# Editing a nanobody against a Micromonosporaceae oxidoreductase

The target, an oxidoreductase from Micromonosporaceae (possibly one domain of it): MTTVGEFMTTRLVTMDGNDTLTAAAQEMRDSAIGDVVVTDGDNVVGIVTDRDITVRGVAESLDPNTTRLNEITSKDVVTVSQYDDAVAAADLMRTYAVRRLPVLDDGRLIGLVSMGDLAVEREPQSVLADISADDPNN

The starting binder, a nanobody: EVQLVESGGGLVQAGGSLRLSCAASGFTFSNSRMGWYRQAPGKQRVVVASIMPGGYASYPDSVKGRFTISRDNAKNTVYLQMNSLKPEDTAVYYCAKRNPYKNKADHWGQGTQVTVSS

Backbone model:
Amino acid sequence: MTTVGEFMTTRLVTMDGNDTLTAAAQEMRDSAIGDVVVTDGDNVVGIVTDRDITVRGVAESLDPNTTRLNEITSKDVVTVSQYDDAVAAADLMRTYAVRRLPVLDDGRLIGLVSMGDLAVEREPQSVLADISADDPNN
Amino acid sequence: EVQLVESGGGLVQAGGSLRLSCAASGFTFSNSRMGWYRQAPGKQRVVVASIMPGGYASYPDSVKGRFTISRDNAKNTVYLQMNSLKPEDTAVYYCAKRNPYKNKADHWGQGTQVTVSS
Repeated sequence: MTTVGEFMTTRLVTMDGNDTLTAAAQEMRDSAIGDVVVTDGDNVVGIVTDRDITVRGVAESLDPNTTRLNEITSKDVVTVSQYDDAVAAADLMRTYAVRRLPVLDDGRLIGLVSMGDLAVEREPQSVLADISADDPNN
Repeated sequence: EVQLVESGGGLVQAGGSLRLSCAASGFTFSNSRMGWYRQAPGKQRVVVASIMPGGYASYPDSVKGRFTISRDNAKNTVYLQMNSLKPEDTAVYYCAKRNPYKNKADHWGQGTQVTVSS
């Protein structure tokens, strides 16, 4: 059995839900990352990606200097622990239609697991292997 | 109101086995994450098993292979089977309803004492 803790990303960047889209984009540039974990105090609100800023911010003609992360963040992101089975995390991603899950240890954010992380470990028999077999460029 | 009632605790010799039960009411049990926690004297309450609505279980390394959590959604009951018990397992064991967004307990039972004699 392979656990979430074995391949989660532990170097995280968190930002407050009241931070602007511009601030998040600058942090992504400066830290060479594609996502940030959005928080409200000790609570994880969600995850915002560079794609989210483009699709939910720029494409909607929102001003990135005044639009706040909370305005584009999906609410109520379910979480996993480092001890959870990787299959359980993949099932949650499918069920909730998300590509990433925060990893928490008794309420403390300790990591982030992505669909890509799961695909590396289970390529031949995973959902991602099935998606790769359907490569639209074939 | 959320109610969690543990039973099955007691005194057991090292190497023995014990099965805890937790009767749950006051919430939709079948779609809730559940867990077992323990608190040894002078220590913090820590998770020893958790189970998702779909039945996926997880365990810290300290009990993996010795403890098994299970659930019966028809009876609104969660169980903890504890095998190969050690004196270090002596604690008050608590059933908990877990918050999926914070991944921690937000409701607790009263607890049941497990004492493992050497």

The site spans target loops around Asp76 to Thr79, Tyr83 to Asp84 and Asp106 to Gly107, the strand residues Asn43 and Leu104, and a helical surface that includes Val87, Ala88, Asp91 and Leu92. The nanobody reaches it mainly through its CDR2 and CDR3 loops. Numbering runs sequentially along each chain, with no antibody scheme applied.

Each mutant is built on the best design so far, called the template, and compared with it. However plausible they look, all structures and binding effects here are predictions, not measurements.

## 1. P100S

Q: What happens when P100S replaces a CDR3 proline with serine?

A: The mutant ranks far lower, so the template stays. The backbone of binder Pro100 hydrogen-bonds with target Thr79, while the mutant has no dependable pose. Serine could offer the same backbone atoms, which suggests that proline's ring matters by holding the loop in shape.

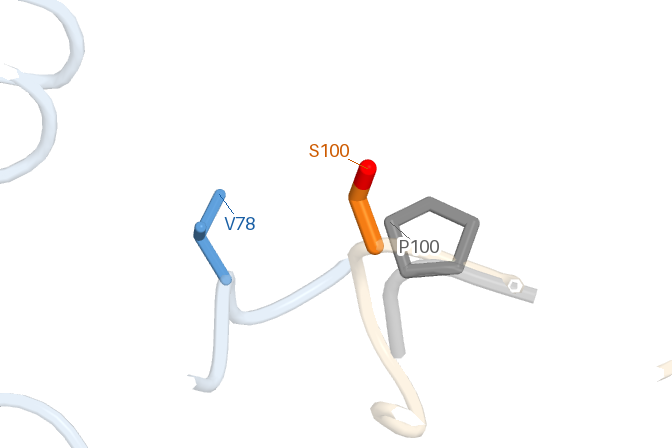
P100S beside target Val78, with the old side chain in gray, the new one in orange and the target in blue. Only one of the repeated predictions is pictured each time, with dashes for its possible hydrogen bonds; the text counts only contacts that most of the models share.

## 2. Y101Q

Q: How does Y101Q, a glutamine at the next CDR3 position, fare?

A: It is strongly disfavored by the calculation. Binder Tyr101 lies against target Asp76, Val77 and Val78, and with glutamine the nanobody cannot be placed reliably. A flexible, polar side chain is probably a poor substitute for a broad ring against these valines.

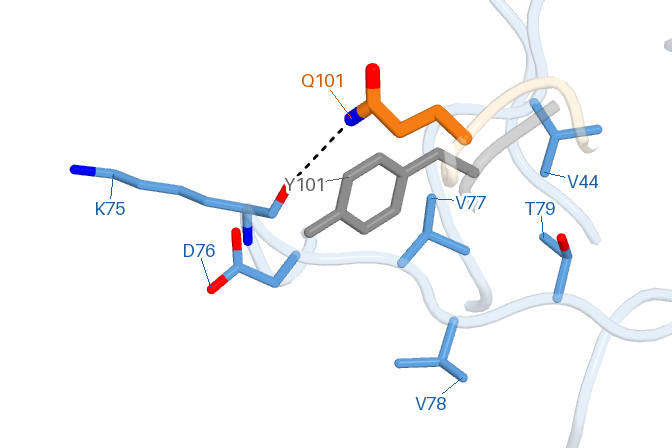
Y101Q with target Val44 and Lys75 through Thr79.

## 3. R33Y and K102R

Q: What comes of pairing R33Y in CDR1 with K102R in CDR3?

A: This mutant ranks higher, and both edits enter the template. Binder Arg33 hydrogen-bonds to the backbone of target Thr79, whereas Tyr33 only grazes target Leu92. Binder Arg102 keeps lysine's backbone hydrogen bond with target Gly107, but rests against target Asn43 instead of hydrogen-bonding to it.

Elsewhere, binder Tyr56 gains packing against target Asp91. These contacts do not clearly explain the gain, and neither edit can be credited alone.

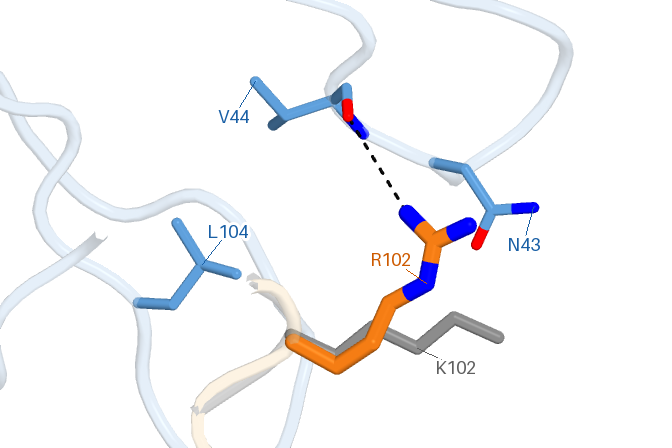
K102R with target Asn43, Val44 and Leu104.

## 4. Y33S and Y101L

Q: What if Y33S and Y101L replace tyrosines in CDR1 and CDR3?

A: The pair falls far below the new template, with no trustworthy pose. Binder Tyr33 has only its light touch on target Leu92 to lose, while Tyr101 covers target Asp76 to Val78. Leucine is hydrophobic but lacks a flat ring, which may matter, though either edit could be responsible.

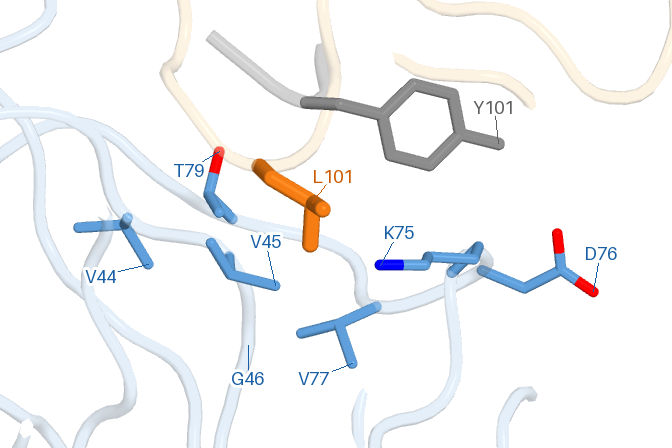
Y101L with target Val44 to Gly46, Lys75 to Val77, and Thr79.

## 5. M52R and Y101N

Q: Where does M52R in CDR2, together with Y101N in CDR3, rank?

A: Far lower, and no convincing complex emerges. In the template, binder Met52 nestles against target Asp84, Ala88 and Leu92. Arginine brings a charge to this partly hydrophobic patch, while asparagine removes the ring lying along target Asp76 to Val78. Both are plausible costs.

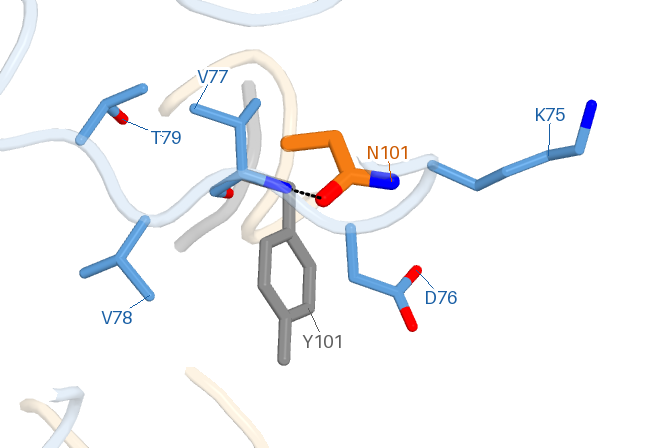
Y101N with target Lys75 through Thr79.

## 6. N103S

Q: How does the calculation treat N103S, a smaller polar residue in CDR3?

A: It disfavors the edit heavily. Binder Asn103 leans on target Leu104 and hydrogen-bonds to its backbone. Serine may be too short to do the same, but the mutant's placement is too uncertain to show this.

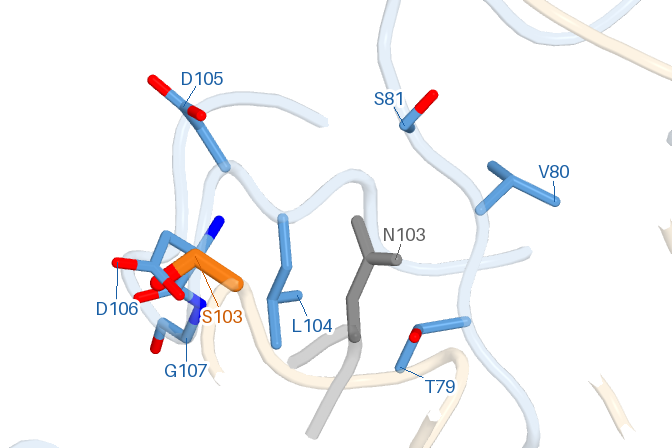
N103S laid onto the template's pose, with target Thr79 to Ser81 and Leu104 to Gly107.

## 7. Y101I and K104L

Q: What do the aliphatic CDR3 edits Y101I and K104L do?

A: They leave the design ranked much lower, without a reliable pose. Binder Lys104 sits against target Asp106 and Gly107, where its positive charge may complement the aspartate. The mutant gives up that charge along with the ring covering target Asp76 to Val78, so the effects cannot be separated.

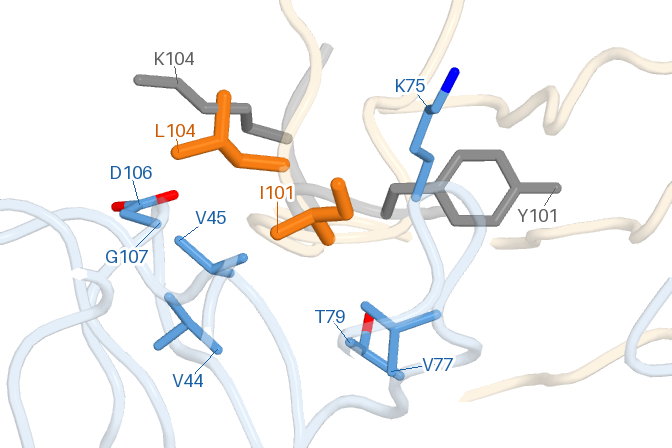
Y101I and K104L with target residues including Val77, Thr79, Asp106 and Gly107.

## 8. Y59L and Y101W

Q: What about Y59L in CDR2 with Y101W, a larger aromatic in CDR3?

A: The combination is strongly disfavored, and its contacts cannot be assigned with confidence. Binder Tyr59 only brushes target Tyr83. Tryptophan may fit target Asp76 to Val78 less well than tyrosine does, or Tyr59 may support the nanobody's own structure.

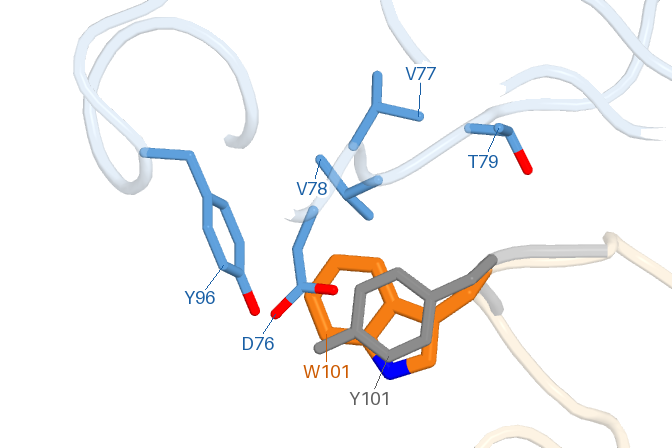
Y101W with target Asp76 to Thr79 and Tyr96.

## 9. Y56L and S58E

Q: How does the design respond to Y56L and S58E, both in CDR2?

A: It ranks far lower and has no well-defined pose. Binder Tyr56 lies against target Val87, Ala88 and Asp91 and hydrogen-bonds to that aspartate. Binder Ser58 contacts target Tyr83 and Asp84, hydrogen-bonding to the latter. Leucine has no hydroxyl to donate, and glutamate would put a negative charge beside Asp84, so either could hurt.

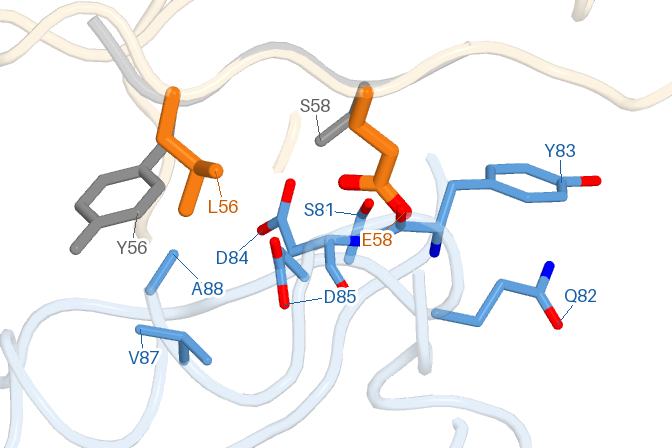
Y56L and S58E overlaid on the template's pose, with target Ser81 to Asp85, Val87 and Ala88.

## 10. Y101N

Q: What does the CDR3 edit Y101N do on its own?

A: It is disfavored by a wide margin. Binder Tyr101's packing along target Asp76 to Val78 gives way to an unresolved pose. This edit is therefore enough to produce a drop like that of mutant 5, leaving the effect of M52R unknown.

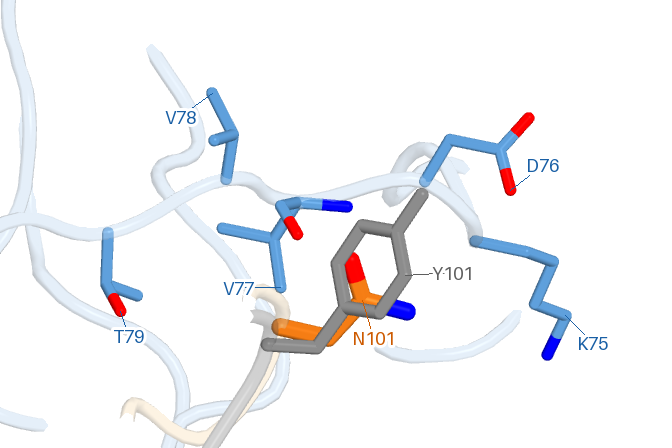
Y101N beside the target stretch from Lys75 to Thr79.

## 11. N103T

Q: Where does N103T, a threonine in CDR3, land?

A: Far below the template. No credible arrangement replaces binder Asn103's packing and hydrogen bond with target Leu104. Like serine, threonine has a shorter polar reach than asparagine, and its branching may also restrict the loop.

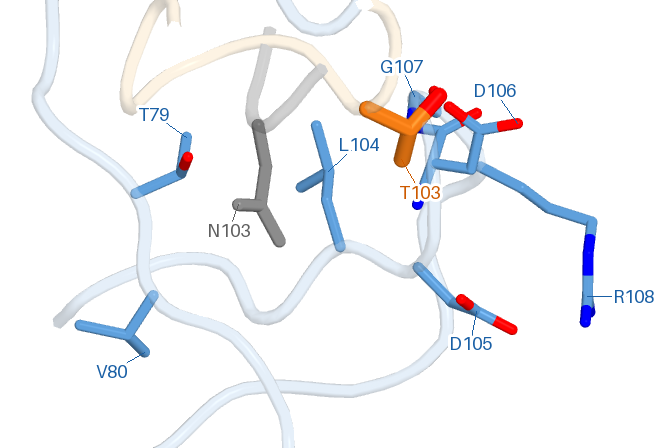
N103T laid onto the template's pose, with target Thr79, Val80 and Leu104 to Arg108.

## 12. N103G

Q: What happens when N103G puts glycine at the same position?

A: The edit is favored by the calculation and joins the template. In place of asparagine's contacts with target Leu104, binder Gly103 makes backbone-to-backbone hydrogen bonds with target Asp106 and Gly107. Binder Arg102 loses its own backbone bond to Gly107.

Having no side chain, glycine can approach closely and adopt unusual backbone angles. Serine and threonine may lose asparagine's contacts without gaining this freedom.

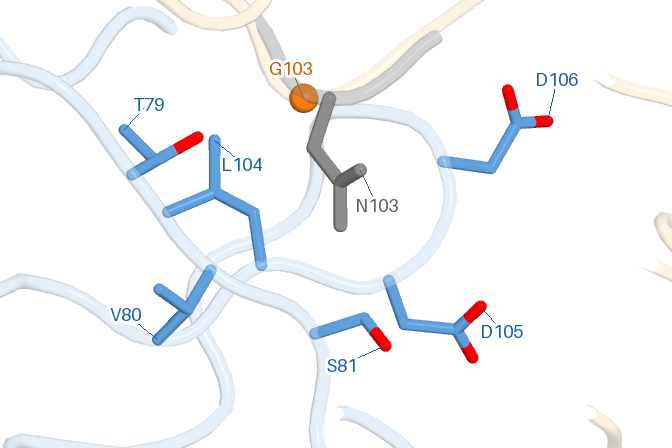
N103G with target Thr79 to Ser81 and Leu104 to Asp106.

## 13. Y33M and Y56S

Q: How do Y33M in CDR1 and Y56S in CDR2 compare with the updated template?

A: They rank much lower, with the nanobody's position left uncertain. Binder Tyr33 now skims target Val78 and Leu92, while Tyr56 covers target Val87 and Ala88 and hydrogen-bonds to Asp91. Serine keeps a hydroxyl but probably cannot reach as far, although Y33M may contribute too.

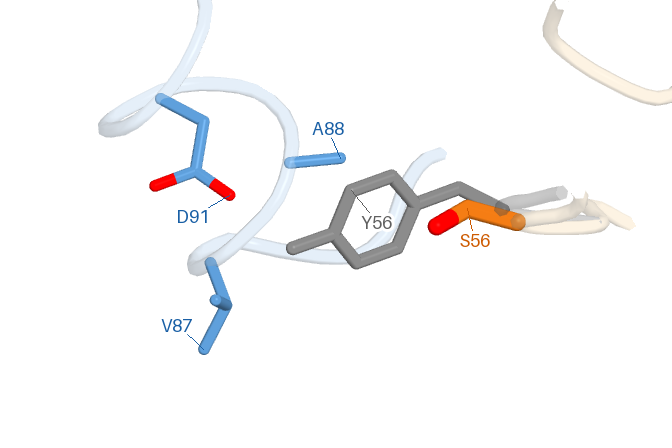
Y56S overlaid on the template's pose, with target Val87, Ala88 and Asp91.

## 14. Y56V and Y101K

Q: What follows from Y56V in CDR2 plus Y101K in CDR3?

A: The calculation strongly disfavors the mutant and finds no dependable pose. The binder loses its rings against both the target helix and the Asp76 to Val78 loop. Valine also cannot make tyrosine's side-chain hydrogen bond to target Asp91.

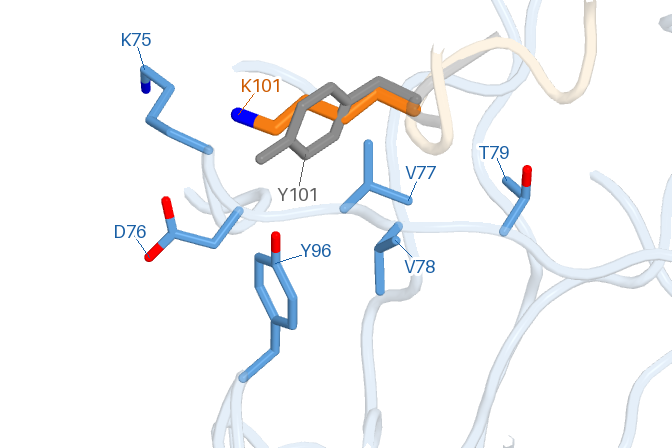
Y101K with target Lys75 to Thr79 and Tyr96.

## 15. Y33K and Y101K

Q: What if Y33K and Y101K put lysines in CDR1 and CDR3?

A: The mutant ranks far lower, and the template stands. Lysine might in principle pair with target Asp76, but no reliable pose supports that. Both binder tyrosines touch hydrophobic target residues, including Val78, where charged replacements are probably unsuitable.

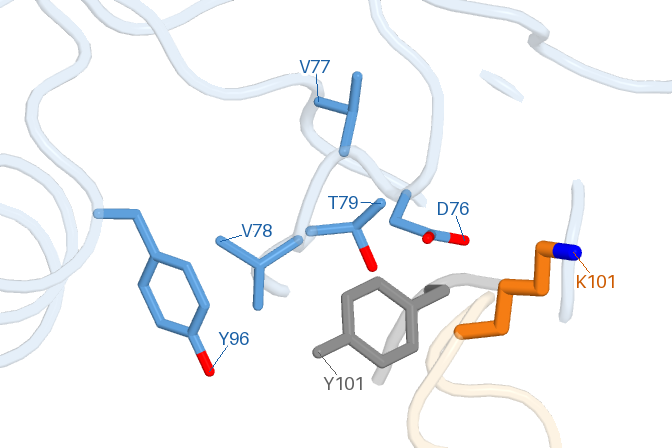
Y101K laid onto the template's pose, with target Asp76 to Thr79 and Tyr96.

## What this target wants from a binder

The best design overall is mutant 12, carrying R33Y, K102R and N103G: EVQLVESGGGLVQAGGSLRLSCAASGFTFSNSYMGWYRQAPGKQRVVVASIMPGGYASYPDSVKGRFTISRDNAKNTVYLQMNSLKPEDTAVYYCAKRNPYRGKADHWGQGTQVTVSS

It ranks far higher than the start, although confidence in its predicted interface is only moderate.

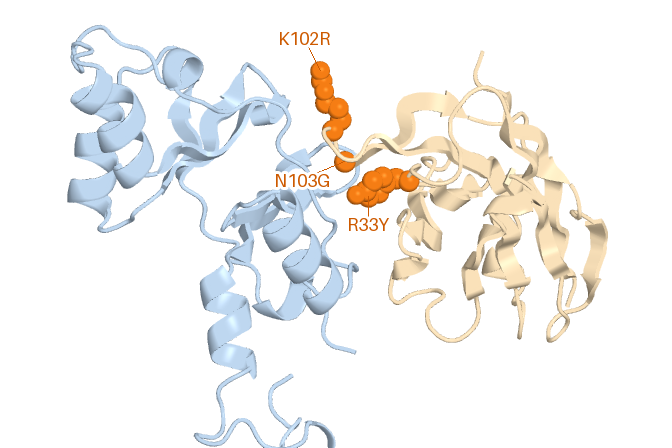
The final complex, with the target in pale blue, the binder in pale orange and the side chains that differ from the start as orange spheres.

In the binder's CDR3, the predictions favor backbone pairing alongside aromatic packing. Pro100 bonds to target Thr79, Gly103 bonds to target Asp106 and Gly107, and Tyr101 covers target Asp76 to Val78. Single edits argue against serine at 100, glutamine or asparagine at 101, and serine or threonine at 103. Every mutant lacking Tyr101 ranks far lower, though most carry another edit.

The favored binder also keeps hydrophobic Met52 against target Ala88 and Leu92, Tyr56's ring and hydroxyl on the helix, small polar Ser58 at target Asp84, and Lys104 beside target Asp106. Evidence here comes only from contacts and paired edits, which tentatively advise against shrinking position 56 or placing an acid at 58. Framework Pro60, resting on target Tyr83, is untested. Binder Tyr33 and Arg102 are favored as a pair, but neither is a main contact in the final model.